Scientist: The target is an antibiotic biosynthesis monooxygenase from Actinomycetota, and the site spans a helical stretch and neighbouring strands. The binder is a nanobody, numbered sequentially rather than by an antibody scheme.

Target sequence: MAKRVMIATMKANPGQRDELLAQFGDMFAVANAEAGTEVYTLVAGDDPDTVYMIEQYADQAAMDAHMGSESLAALYPKIGPFMADGGAVMGSVHQQLG

Starting nanobody: EVQLLESGGGEVQPGGSLRLSCAASGFTVSTADMSWYRQAPGKQREWVSIIKYFGKTKYAESVKGRFTISRDNAKNTLYLQMSSLRAEDTAVYYCARHEMKKDSDYSESDVDYWGQGTLVTVKP

Folding the sequences together gives this model.
């Protein structure tokens, strides 16, 4: 089973990136406890409005479980007020250090 | 087995209101980018409104202040509340799901699933 990766790009409203970043604490607690979530890295981009989330899952089922979770659905109303735009790309791990 | 089923179309007088519904199955509407398009007779289909997965909404200039896009997560349904309707709003209205894409131009190229459409007729 191939490991699955999601890279989410979020653009904060001007001047609200710190507020956007502050919303992820509960989601990190959940992700840290999820056995199938292997990487969950919140990145403050070099562009002052940009945030990335880098996610890796053990397989497609783990990714689907995270994407359909109540915790993720609860996150979206918390981050939405601070976001101007957002999207995601997905793929499978081809090669990885470690 | 993604399916989108529009309803709520009909005839209305100028200045009137209608609410369109799009019942979704095969995915969770609140985790997707969802939009409405419309096609008037003899015209190209045009974008009307979008609600992004994170809740932000945007509207075509021609409908701003008159149309409101929303969703109901419990019913897995997308809505378009239309008010102050005009003759130029007469069209078949389509529900659409987009690939999740930053900097979208709202072109049809990002749509991965379409509904079959519901007709709205605003009388002259």
């Amino acid at each position: 089973m191939a490991k699955r990766v999601m890279i989410a790009t979020m653009k904060a409203n001007p001047g609200q990136r710190d507020e956007l970043l502050a919303q992820f604490g509960d989601m990190f607690a959940v992700a840290n406890a999820e056995a199938g979530t292997e990487v969950y890295t919140l990145v403050a981009g070099d562009d002052p409005d940009t945030v990335y989330m880098i996610e890796q899952y053990a397989d497609q089922a783990a990714m689907d479980a995270h994407m359909g979770s109540e915790s993720l659905a609860a996150l979206y109303p918390k981050i939405g007020p601070f976001m101007a735009d957002g999207g995601a790309v997905m793929g499978s791990v081809h090669q990885q250090l470690g | 087995e993604v399916q989108l089923l529009e309803s709520g179309g009909g005839e209305v007088q100028p200045g009137g209101s209608l609410r369109l519904s799009c019942a979704a199955s095969g995915f969770t509407v609140s985790t997707a980018d969802m939009s409405w398009y419309r096609q008037a007779p003899g015209k190209q289909r045009e974008w009307v409104s979008i609600i992004k997965y994170f809740g932000k909404t945007k509207y075509a200039e021609s409908v701003k202040g008159r149309f409101t896009i929303s969703r109901d997560n419990a019913k897995n349904t997308l809505y378009l509340q239309m008010s102050s309707l005009r003759a130029e709003d007469t069209a078949v209205y389509y529900c659409a799901r987009h690939e999740m894409k930053k900097d979208s131009d709202y072109s049809e190229s990002d749509v991965d699933y379409w509904g079959q459409g519901t007709l709205v007729t605003v009388k002259p």

Colleague: All the structures and binding outcomes here are a model's predictions, with nothing measured.

Scientist: What happens with methionine in place of the binder's Ser30 and arginine in place of Met100?

Colleague: The model finds binding more likely, so this becomes the running best. In CDR3, Met100 only grazed the target, whereas Arg100 hydrogen-bonds to target Tyr76, rests on Gly87 and pairs backbones with Ala88. Met30, in CDR1, remains peripheral. Arginine looks the likelier contributor, but neither mutation is isolated.

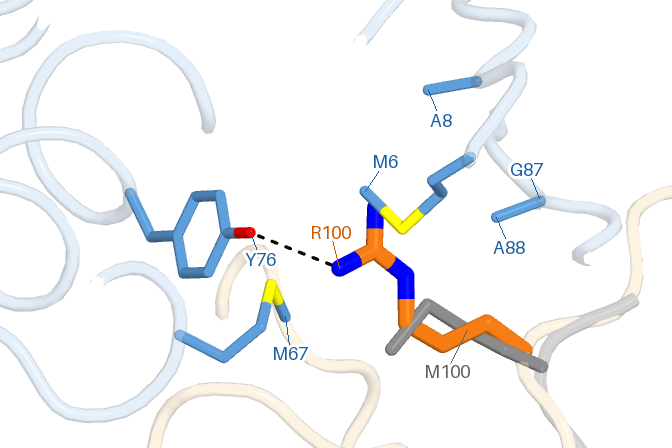
Arginine (orange) in place of Met100 (gray), with target Tyr76, Gly87 and Ala88 (blue). The close-ups each come from a single predicted structure, whose polar contacts are dashed; only those that persist from model to model count as bonds in the text.

Scientist: And threonine in place of Phe54?

Colleague: Binding is predicted to be far less likely. This CDR2 ring lay against target Gly80, Met83 and Asp85. Threonine is probably too small to cover them, though no reliable pose emerges.

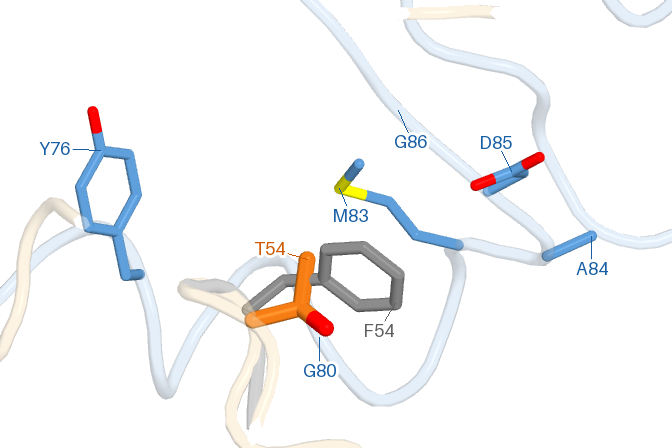
Threonine in place of Phe54, overlaid on the earlier pose by target Gly80 and Met83.

Scientist: Phenylalanine in place of Tyr53, with glutamate in place of Arg100?

Colleague: That variant is much less likely to bind, by the model, and cannot be placed confidently. The CDR2 ring that met target Tyr76 and Gly86 loses its hydroxyl, while position 100 reverses charge. Either could be responsible.

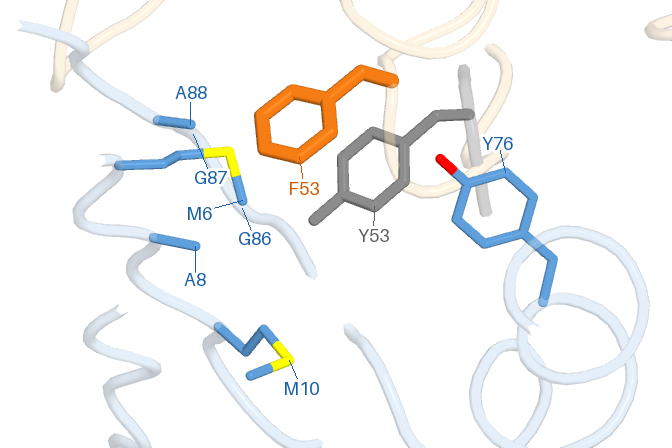
Phenylalanine in place of Tyr53, with target Tyr76 and Gly86.

Scientist: What about isoleucine in place of Thr31?

Colleague: The predicted chance of binding falls sharply. Thr31 nestled against target Met67, Leu72 and Tyr76. A larger side chain without a hydroxyl may fit poorly there, but there is no trustworthy pose to check.

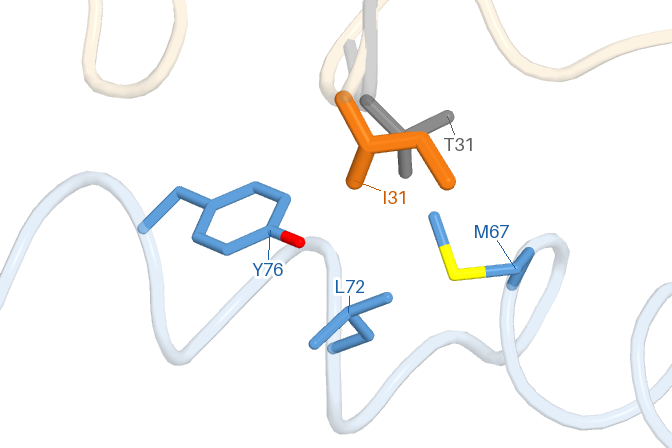
Isoleucine in place of Thr31, overlaid on the earlier pose by target Met67, Leu72 and Tyr76.

Scientist: Isoleucine in place of Arg100, plus serine in place of Lys102?

Colleague: Less likely to bind, the model says. Ile100 touches target Gly87 and Ala88 but makes neither of arginine's hydrogen bonds. Serine seems too short to replace lysine's packing against target Thr9, Asp85 and Gly86.

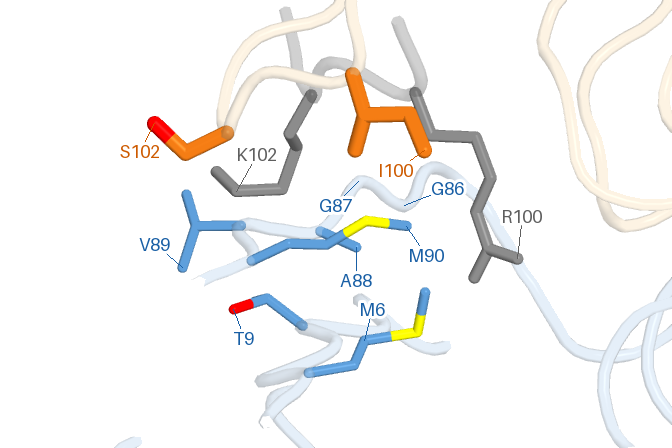
Isoleucine in place of Arg100 and serine in place of Lys102, with target Thr9 and Ala88.

Scientist: Methionine in place of Arg100, and glycine in place of Lys102?

Colleague: This lowers the modelled likelihood of binding. Met100 lies against target Met6 and Met90, without the bond to Tyr76. Gly102 pairs backbones with target Ala88 but has no side chain to pack, and binder Lys52 loses its salt bridge to target Asp85.

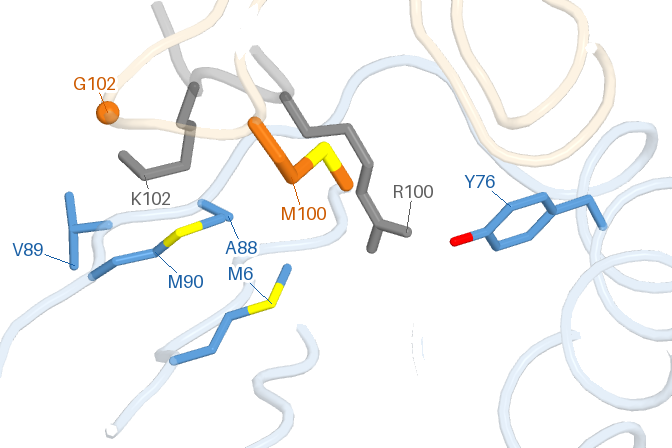
Methionine in place of Arg100 and glycine in place of Lys102, with the old binder overlaid on the new pose by target Met6, Ala88 and Met90.

Scientist: How does isoleucine in place of Tyr53 fare?

Colleague: By the model, it is less likely to bind. Tyrosine's packing against target Tyr76 and Gly86 gives way to glancing contacts, the pose shifts, and binder Arg100 loses its bond to Tyr76. The ring may help seat the nanobody.

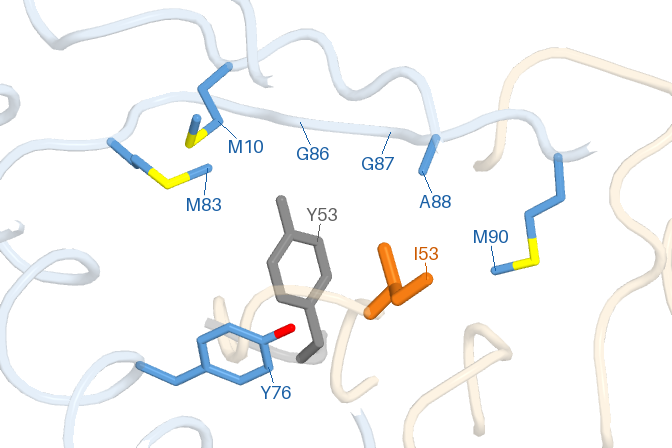
Isoleucine in place of Tyr53, with target Tyr76, Gly86 and Ala88.

Scientist: Phenylalanine in place of Arg100?

Colleague: Binding comes out less likely in the model. The ring reaches target Met6, Ala88 and Met90, but arginine's hydrogen bonds vanish, as does binder Asp103's backbone bond to target Asp85. Hydrophobic contact apparently does not compensate.

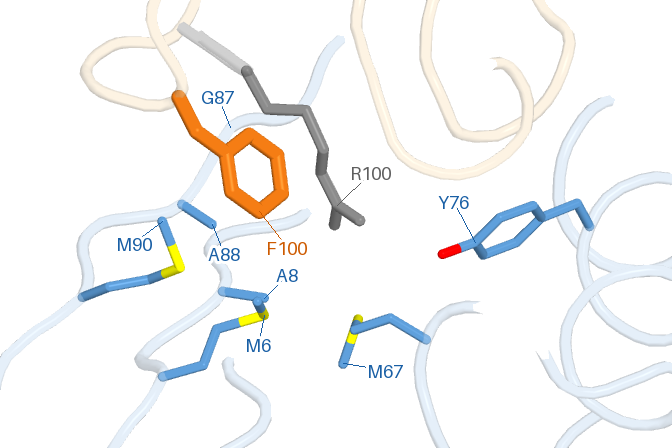
Phenylalanine in place of Arg100, with target Met6, Ala88 and Met90.

Scientist: And glycine in place of Lys56?

Colleague: The model rates it less likely to bind. Lysine's hydrogen bond to the backbone of target Met83 disappears, and CDR3 loses contacts with target Asp85 and Gly86, suggesting effects beyond CDR2.

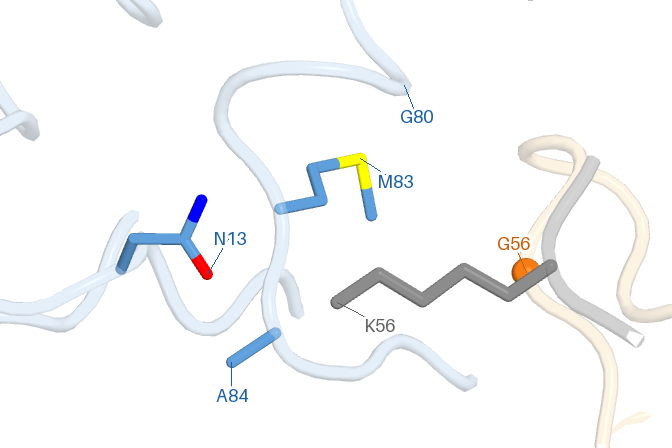
Glycine in place of Lys56, with target Met83 and Ala84.

Scientist: Tyrosine in place of Phe54, with leucine in place of Lys102?

Colleague: Together they make binding far more likely, by the model, and both carry forward. Tyr54 keeps the ring's contacts and adds target Ile79. Leu102 keeps lysine's and adds target Gly87, so that spot may need packing more than charge. Their separate contributions are unknown.

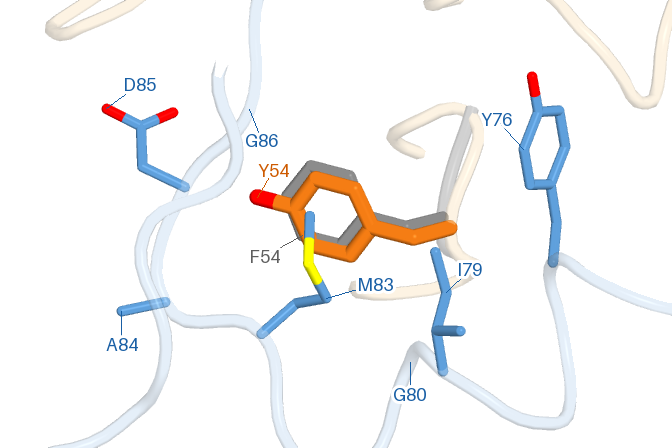
Tyrosine in place of Phe54, with target Ile79, Gly80, Met83 and Asp85.

Scientist: What about asparagine in place of His98?

Colleague: It is predicted to be more likely to bind and becomes the running best. Neither CDR3 residue steadily touches the target, so the effect is presumably indirect. Binder Thr31 gains a hydrogen bond to target Met67's backbone and contact with Ala73, while binder Arg100 now also leans on target Tyr76.

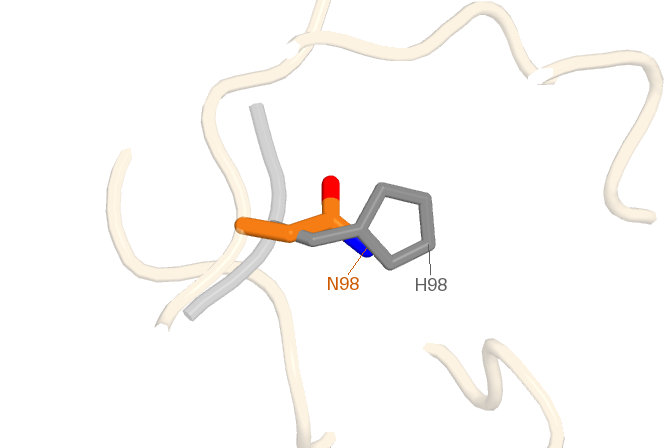
Asparagine in place of His98, with no target residue near enough to draw.

Scientist: Asparagine in place of Tyr54, and aspartate in place of Leu102?

Colleague: The model makes binding far less likely and finds no dependable pose. The ring is gone, as is the leucine that covered target Thr9, Lys11 and Asp85 through Gly87. Aspartate might also be repelled by Asp85.

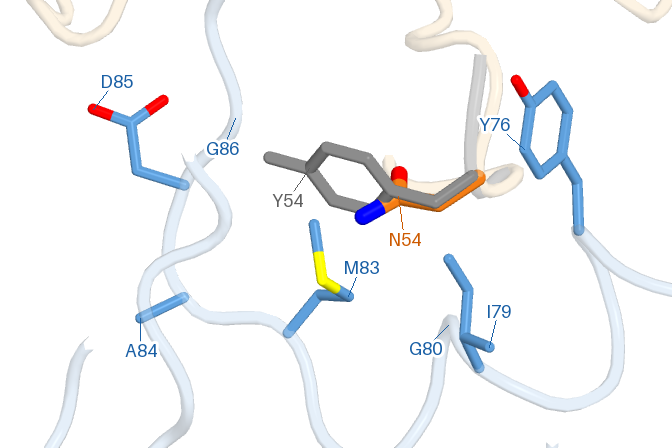
Asparagine in place of Tyr54, overlaid on the earlier pose by target Ile79 and Met83.

Scientist: Valine in place of Arg100?

Colleague: The computed chance of binding drops. Valine preserves the backbone pairing with target Ala88 but loses both the hydrogen bond and the packing with Tyr76, which suggests that arginine's long, polar side chain itself matters.

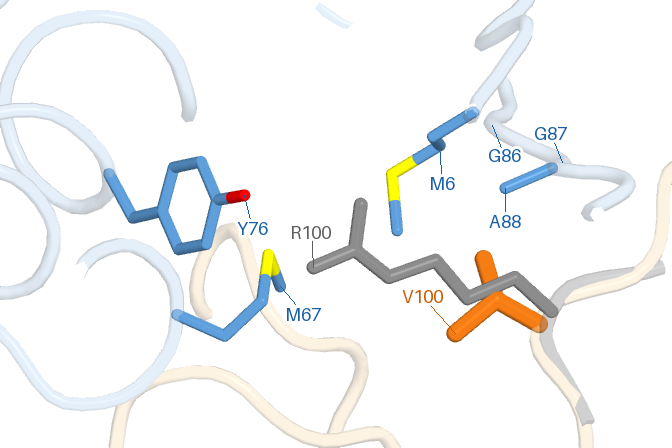
Valine in place of Arg100, with target Tyr76, Gly87 and Ala88.

Scientist: Threonine in place of Arg100, plus glutamine in place of Leu102?

Colleague: Much less likely to bind, according to the model. Threonine also keeps the backbone pairing and misses target Tyr76, while the polar Gln102 lacks leucine's contacts with target Lys11 and Gly87. The losses may add up.

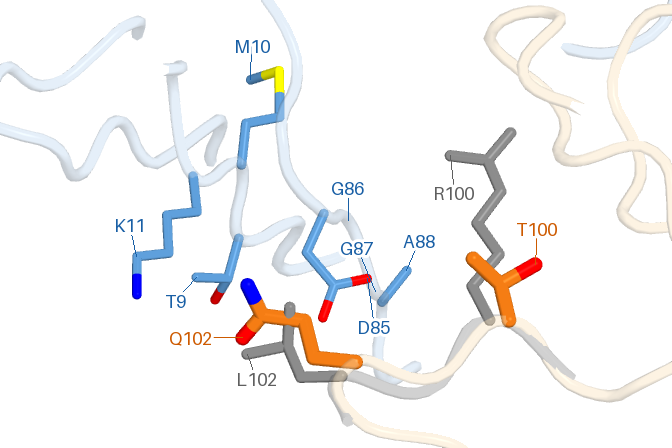
Threonine in place of Arg100 and glutamine in place of Leu102, with target Lys11, Gly87 and Ala88.

Scientist: Leucine in place of Arg100, with phenylalanine in place of Leu102?

Colleague: That pair leaves binding less likely in the prediction. Phe102 retains most of leucine's contacts, missing only target Gly87. Leu100 holds the target strand but not Tyr76, a plausible cause again.

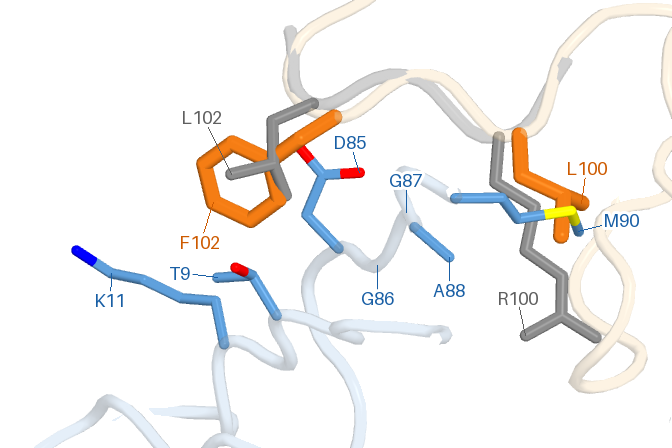
Leucine in place of Arg100 and phenylalanine in place of Leu102, with target Thr9, Lys11 and Ala88.

Scientist: How about methionine in place of Thr31?

Colleague: The model judges it less likely to bind. Methionine still meets target Leu72, Ala73 and Tyr76, but the hydrogen bond to Met67's backbone goes. As with isoleucine, added bulk or the missing hydroxyl could explain it.

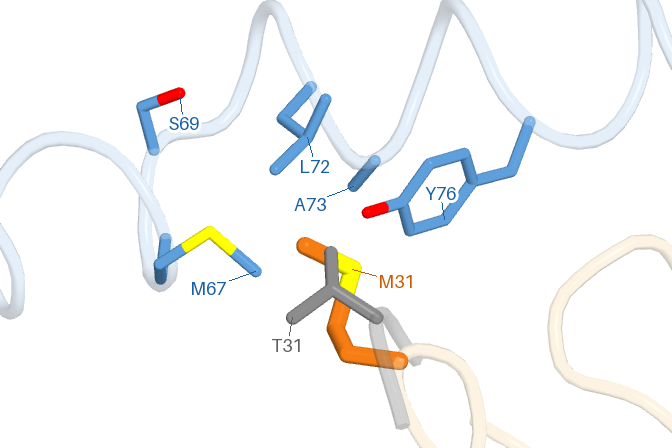
Methionine in place of Thr31, with target Met67, Leu72, Ala73 and Tyr76.

Scientist: Valine in place of Tyr53, and arginine in place of Lys101?

Colleague: Binding becomes far less likely, by the model. Val53 keeps target Tyr76 but loses Gly86, and binder Thr31 lets go of target Met67, Leu72 and Ala73. Position 101 only brushes the target either way, so the missing ring is the likelier cause.

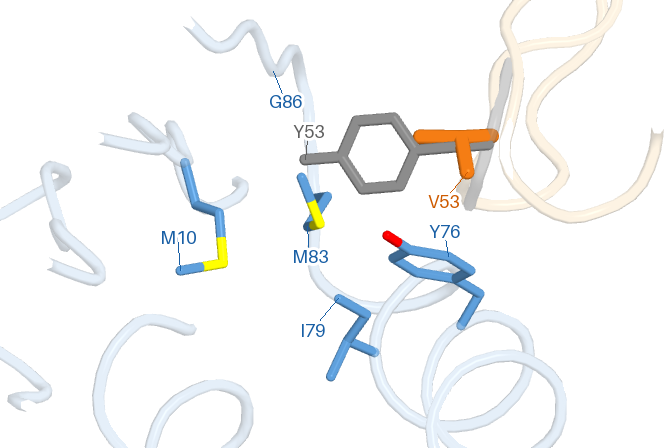
Valine in place of Tyr53, with target Tyr76 and Gly86.

Scientist: Which design is best overall?

Colleague: The one carrying Met30, Tyr54, Asn98, Arg100 and Leu102. The model finds it far more likely to bind than the starting nanobody and is confident of its interface.

Its sequence is: EVQLLESGGGEVQPGGSLRLSCAASGFTVMTADMSWYRQAPGKQREWVSIIKYYGKTKYAESVKGRFTISRDNAKNTLYLQMSSLRAEDTAVYYCARNERKLDSDYSESDVDYWGQGTLVTVKP

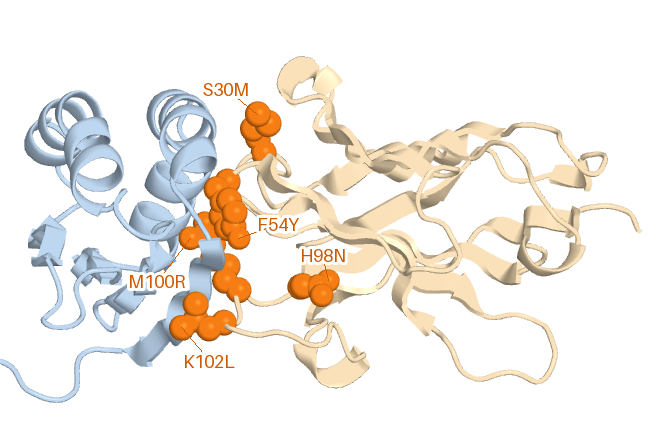
The final complex, with the target pale blue, the binder pale orange and the mutated side chains as orange spheres.

Scientist: So what does this target want from a binder?

Colleague: The predictions favor surrounding target Tyr76 and covering the strand from Asp85 to Ala88. On the binder, that means a small, hydrogen-bonding threonine at 31, aromatic rings at 53 and 54, lysine at 56 to reach the target backbone, and arginine at 100 to engage both Tyr76 and the strand. Asparagine at 98 seems to help indirectly. Hydrophobic leucine at 102 and methionine at 30 suit the modelled interface, though each arrives with another mutation.

The predictions argue against larger hydrophobic residues at 31, losing either ring, stripping the side chain from 56, or trading away Arg100. Tiny, acidic or neutral polar residues at 102 also look unfavorable, although that evidence comes only from paired mutations.